Biochemist: What are the two sequences?

Structural biologist: The target is the copper chaperone CopZ from Alkalibaculum, possibly a single domain of it: MKKTRLCIDGIVDKETQDRVIHQLYNMNGIREAQLSSDKQAIEVIYDEKTSSEEINNHLQNNGYKIFK

The starting binder is an antibody Fv: VH: EVHLQQSGPELVKPGASVKMSCKTSGYSITYYSFHWMKQSHGKSLEWIGGINVATGETTYNQKFKVRATLTVGRSSSTAYMDLRSLTSEDSAVYYCVRRENYGNTRSEVWGAGTTVTVSS VL: DIVLTQSPGSLTVSLGQRATISCRASESLEFDEINFLHWYQQKPGQSPKLLIYRGSKLAFGIPARFNGSGSGTDFALTINPVEADDVATYFCQQDFDSSETFGGGTKLEIK

Biochemist: And the site?

Structural biologist: It spans the target's helix around Tyr25, the loop through Asn28, the strand around Glu32, and nearby residues including Met1, Ile45 and Lys49. Antibody residues carry H: or L: for heavy or light chain, numbered sequentially; unprefixed residues are the target's. Every structure and binding outcome here is computed, not measured.

Biochemist: What happens with H:G103S, L:F31S and L:R54S?

Structural biologist: The calculation strongly disfavors them and yields no reliable pose. H:Gly103 only grazed the target, but L:Phe31 packed against Met1, Lys2 and Ile45, and L:Arg54 formed a salt bridge with Glu32. Serine probably replaces neither.

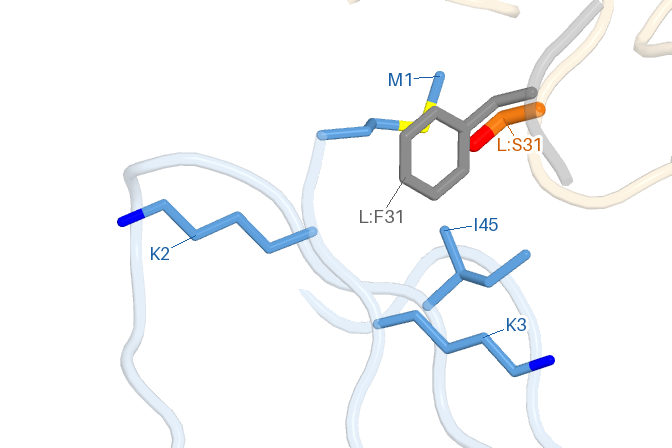
L:F31S, overlaid on the earlier pose near Met1, Lys2, Lys3 and Ile45, with the old side chain gray, the new orange and the target blue. Dashes in these pictures mark polar contacts in a single prediction; a bond that most other predictions lack is treated as absent in the text.

Biochemist: What about H:Y31N, H:E57M and L:R54E?

Structural biologist: Binding is predicted to weaken sharply, again without a trustworthy pose. H:Tyr31 lay against Tyr25, and H:Glu57 hydrogen-bonded to Asn28. L:Glu54 would face Glu32 with a like charge, though the blame can't be apportioned.

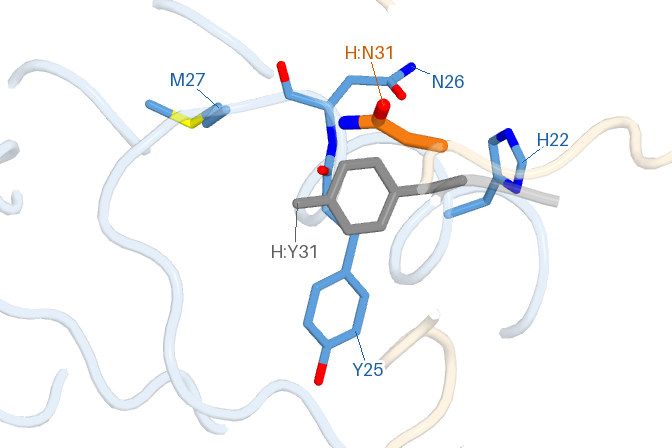
H:Y31N, overlaid on the earlier pose near His22, Tyr25 and Asn26.

Biochemist: And H:T55N with H:N104G?

Structural biologist: The pair is favored and becomes the baseline, the best design so far. H:Asn55 keeps threonine's hydrogen bond to Asn28, and its longer amide also reaches the Asn26 backbone. H:Gly104 gives up packing on Gln34, perhaps letting its loop settle. Elsewhere, H:Asn52 and H:Thr59 lose hydrogen bonds.

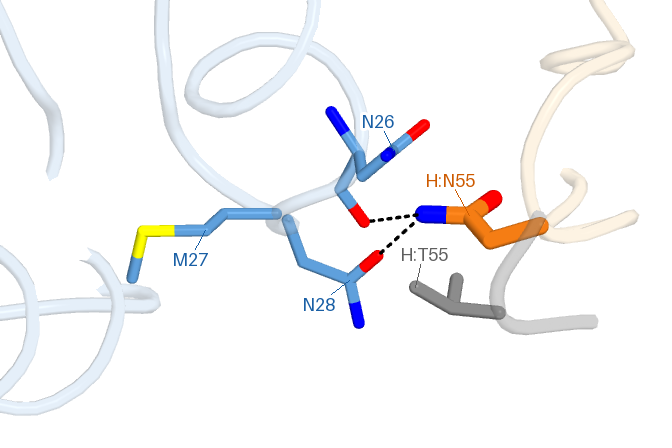
H:T55N beside Asn26, Met27 and Asn28.

Biochemist: How do H:N52K, L:F36W and L:D97S fare?

Structural biologist: They are predicted to strengthen binding, and all carry forward. H:Asn52 hardly touched the target, whereas lysine reaches the Met27 and Ile30 backbone, where carbonyls suit its amino group. The larger L:Trp36 covers Ile45 as well as Met1. Position L:97 stays marginal beside Arg31.

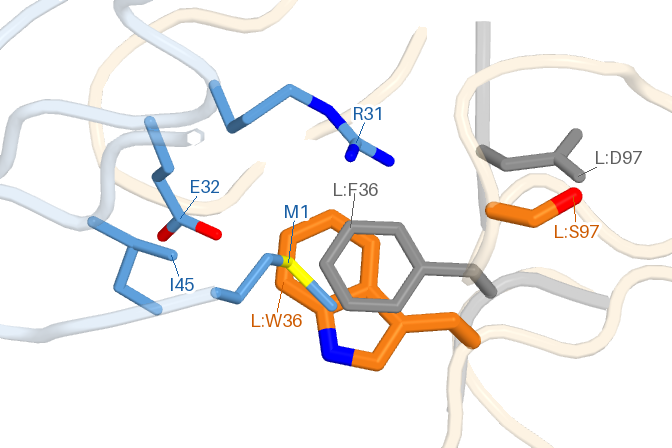
L:F36W and L:D97S near Met1, Arg31, Glu32 and Ile45.

Biochemist: Then H:N55S with L:W36F?

Structural biologist: Predicted binding is essentially unchanged, so the baseline stays. Serine keeps the Asn28 hydrogen bond but lets go of Asn26, while phenylalanine holds Met1 and trades Ile45 for Glu32. H:Tyr102 gains packing on His22. Both positions seem to have some latitude.

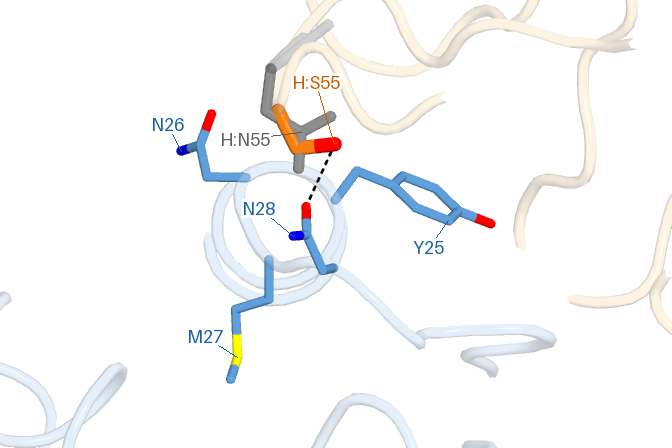
H:N55S beside Asn26 and Asn28.

Biochemist: What do H:E57L and L:W36N do?

Structural biologist: This variant is expected to be a much weaker binder, with no dependable pose. In the baseline, H:Glu57 pairs with Lys49 and hydrogen-bonds to the Gly29 backbone; leucine can do neither. A small, polar asparagine also seems poor cover for Met1 and Ile45.

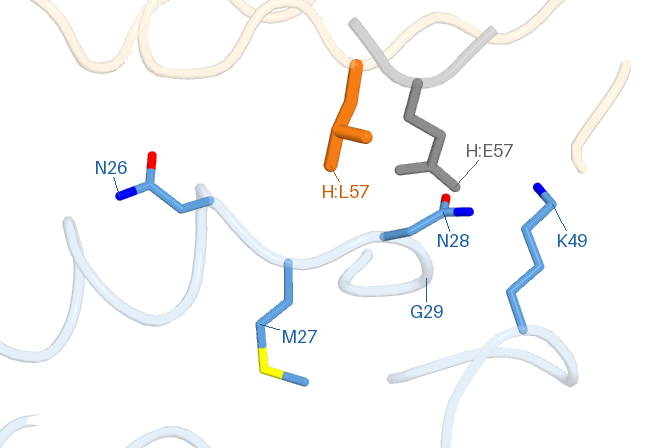
H:E57L near Asn28, Gly29 and Lys49.

Biochemist: And H:Y102M with L:L37F?

Structural biologist: The calculation favors them, making a new baseline. In CDR-H3, tyrosine touched Ile21 and hydrogen-bonded to Asp18. Methionine drops that bond but nestles among Ile21, Tyr25, Ile30, Glu32 and Ala33, a largely nonpolar patch that plausibly suits a flexible chain. H:Ser33 gains a backbone hydrogen bond with Tyr25. Position L:37 makes no lasting contact either way, though it could help indirectly.

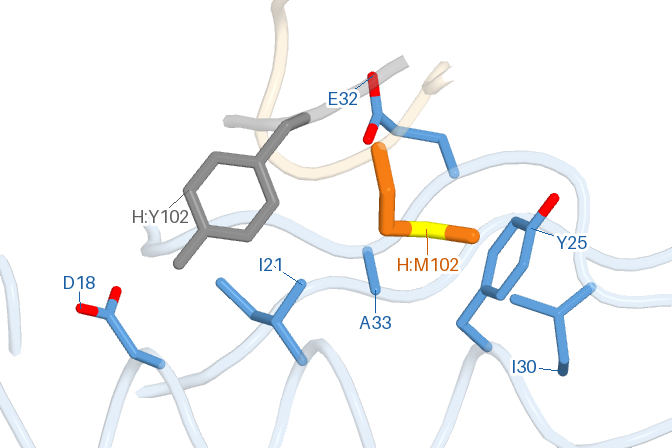
H:Y102M among Asp18, Ile21, Tyr25, Ile30 and Ala33.

Biochemist: What comes of H:K52M and H:R99I?

Structural biologist: They are predicted to weaken binding. Methionine resembles lysine in shape but lacks the amino group; the Met27 backbone bond disappears and packing on Tyr25 fades. H:Ile99 loses arginine's faint touch on Tyr25, and H:Ser33 loses its bond there too.

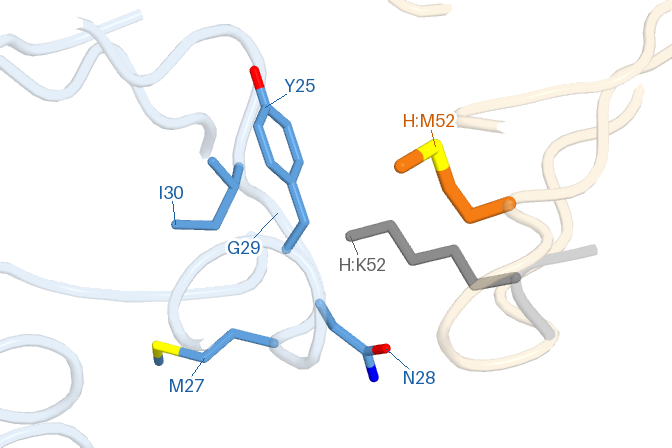
H:K52M near Tyr25, Met27 and Ile30.

Biochemist: How about H:M102W, H:G103D and L:F31V?

Structural biologist: They are heavily disfavored by the calculation. Tryptophan, perhaps too bulky, keeps only Ile21 from methionine's patch. H:Asp103 loses glycine's backbone hydrogen bonds to Glu32 and Ala33, and brings a negative charge near Glu32. L:Val31 retains Met1 but no longer spans Lys2, Lys3 and Ile45.

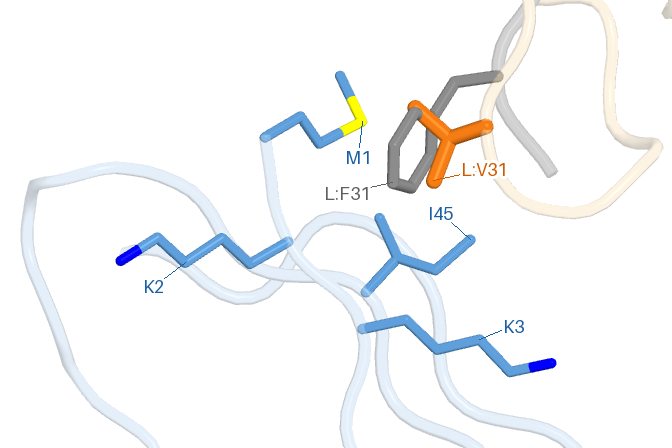
L:F31V beside Met1, Lys2, Lys3 and Ile45.

Biochemist: And H:Y31F, H:G104A and L:F31N?

Structural biologist: Predicted binding drops steeply, and no convincing pose emerges. In the baseline, H:Tyr31 rests on His22, and H:Gly104 bonds through its backbone to Glu32, where a methyl might crowd it. Losing the broad L:Phe31 ring is another plausible cause.

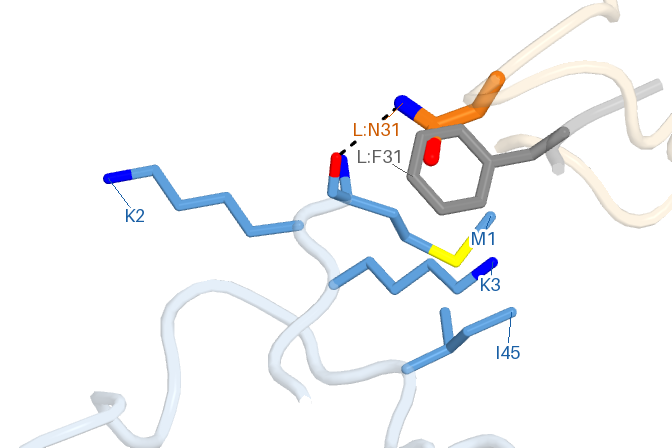
L:F31N near Met1, Lys2, Lys3 and Ile45.

Biochemist: What about H:A54S with H:E100Y?

Structural biologist: This is expected to be a stronger binder and becomes the baseline. Alanine simply leaned on Asn26; serine's added hydroxyl allows hydrogen bonds to Asn26 and the Tyr25 backbone, and it packs against Tyr25. Neighboring H:Asn55 gains a bond to the Met27 backbone. H:Tyr100 just brushes His22, where glutamate made no lasting contact. Either mutation could contribute.

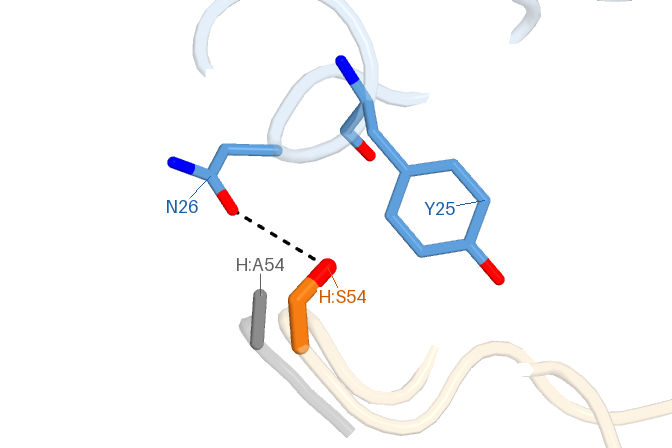
H:A54S beside Tyr25 and Asn26.

Biochemist: Then H:Y100V, L:F31K and L:I34T?

Structural biologist: They are predicted to weaken binding greatly. L:Lys31 bonds to the Met1 backbone and touches Lys2, but abandons Lys3 and Ile45; its charge may sit badly near those lysines. H:Val100 and L:Thr34 lose already faint contacts, and backbone bonds from H:Tyr32 and H:Ser33 to Tyr25 vanish.

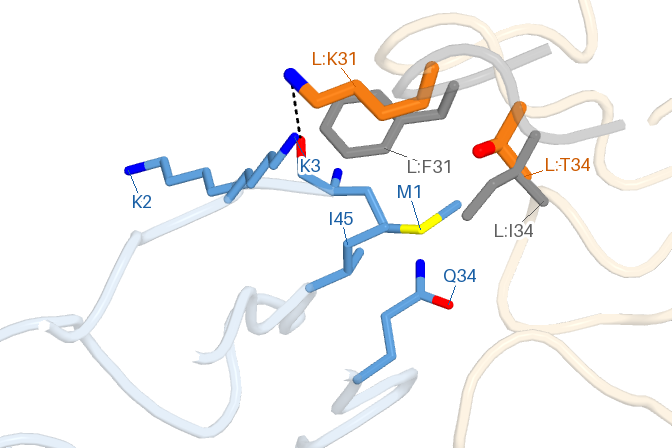
L:F31K and L:I34T near Met1, Lys2, Lys3, Gln34 and Ile45.

Biochemist: How do H:G103I and L:F96L compare?

Structural biologist: The calculation disfavors them, and the contacts don't explain why. H:Ile103 keeps the backbone bonds to Glu32 and Ala33 and adds packing on Ile21. L:Leu96 preserves the Met1 packing and the backbone bond with Arg31.

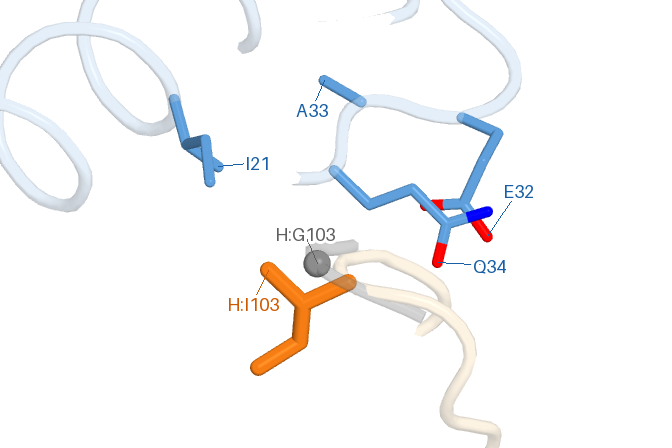
H:G103I near Ile21, Glu32 and Ala33.

Biochemist: And H:S33A with H:Y100E?

Structural biologist: A weaker binder is expected. H:Ala33 loses the backbone bond with Tyr25, H:Glu100 loses the light touch on His22, and H:Met102 slips off Ile21. Since alanine has the same backbone as serine, a shift in loop position seems likely.

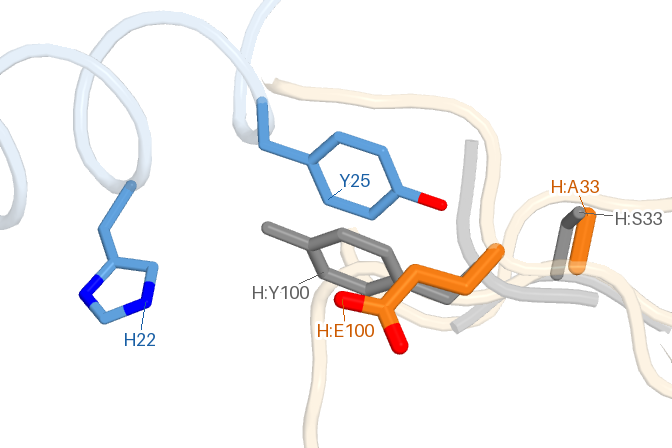
H:S33A and H:Y100E near His22 and Tyr25.

Biochemist: What happens with H:Y100E, H:N101T and H:M102Y?

Structural biologist: The calculation disfavors them by a wide margin. H:Tyr102 returns to Asp18, keeping only Ile21 from methionine's patch. H:Glu100 leaves His22, and position H:101 merely grazes Tyr25 instead of Arg31. Backbone bonds from H:Tyr32 and H:Ser33 to Tyr25, and from H:Gly103 to Glu32, also go.

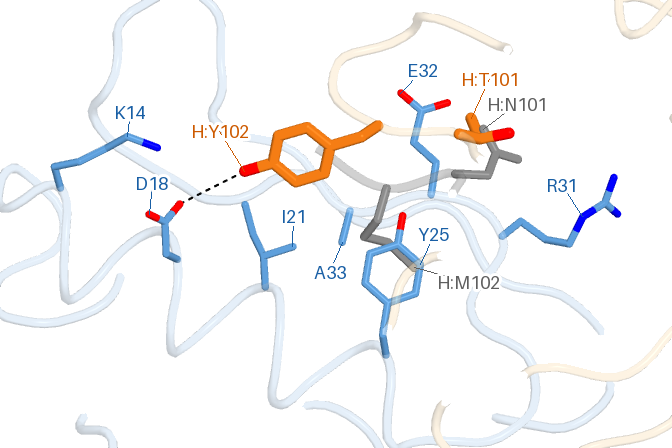
H:M102Y and H:N101T near Asp18, Ile21, Tyr25 and Arg31.

Biochemist: And H:S33A, H:M102Y and L:S99P?

Structural biologist: Binding is predicted to weaken. Here H:Ala33 keeps its Tyr25 bond, so that bond doesn't require serine. H:Tyr102 lies along Ile21, His22 and Tyr25 but misses Ile30, Glu32 and Ala33, and H:Lys52 loses its Ile30 bond. Position L:99 stays out of steady contact.

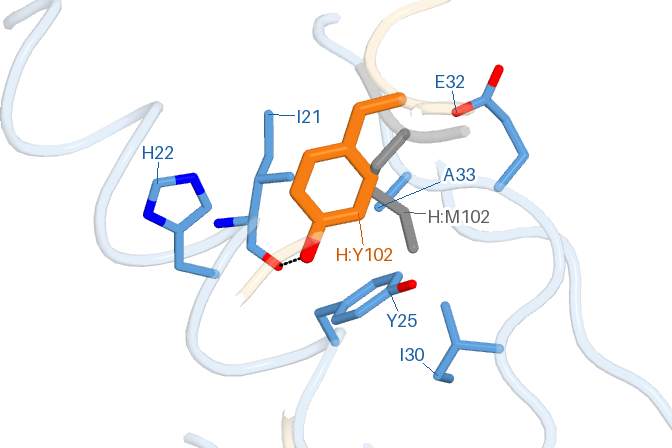
H:M102Y among Ile21, His22, Tyr25, Ile30 and Ala33.

Biochemist: Which design comes out best?

Structural biologist: The baseline from the H:A54S and H:E100Y round, which also carries H:N52K, H:T55N, H:Y102M, H:N104G, L:F36W, L:L37F and L:D97S. It is expected to bind far more strongly than the start, with a confidently modelled interface: VH: EVHLQQSGPELVKPGASVKMSCKTSGYSITYYSFHWMKQSHGKSLEWIGGIKVSNGETTYNQKFKVRATLTVGRSSSTAYMDLRSLTSEDSAVYYCVRRYNMGGTRSEVWGAGTTVTVSS VL: DIVLTQSPGSLTVSLGQRATISCRASESLEFDEINWFHWYQQKPGQSPKLLIYRGSKLAFGIPARFNGSGSGTDFALTINPVEADDVATYFCQQDFSSSETFGGGTKLEIK

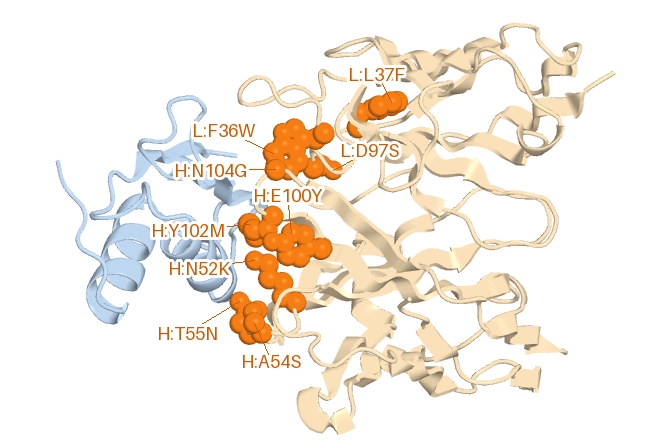
The final complex, with the target pale blue, the binder pale orange and side chains that differ from the start as orange spheres.

Biochemist: So what does this target want?

Structural biologist: Mutations always came in groups, so individual preferences are inferences. Along the target's Tyr25 to Ile30 stretch, the predictions favor hydrogen-bonding side chains: lysine at H:52, serine at H:54, and asparagine or perhaps serine at H:55, with H:Glu57 facing Lys49. They favor flexible methionine at H:102 between helix and strand, followed by glycines whose backbone meets Glu32 and Ala33. Around Met1 and Ile45, they favor aromatic rings at L:31 and L:36, flanked by salt bridges from L:Asp32 to Lys3 and L:Arg54 to Glu32.

They disfavor designs that replace those rings with small or polar residues, make H:52 or H:57 nonpolar, remove the positive charge at L:54, put an aromatic at H:102, or add side chains at H:103 and H:104.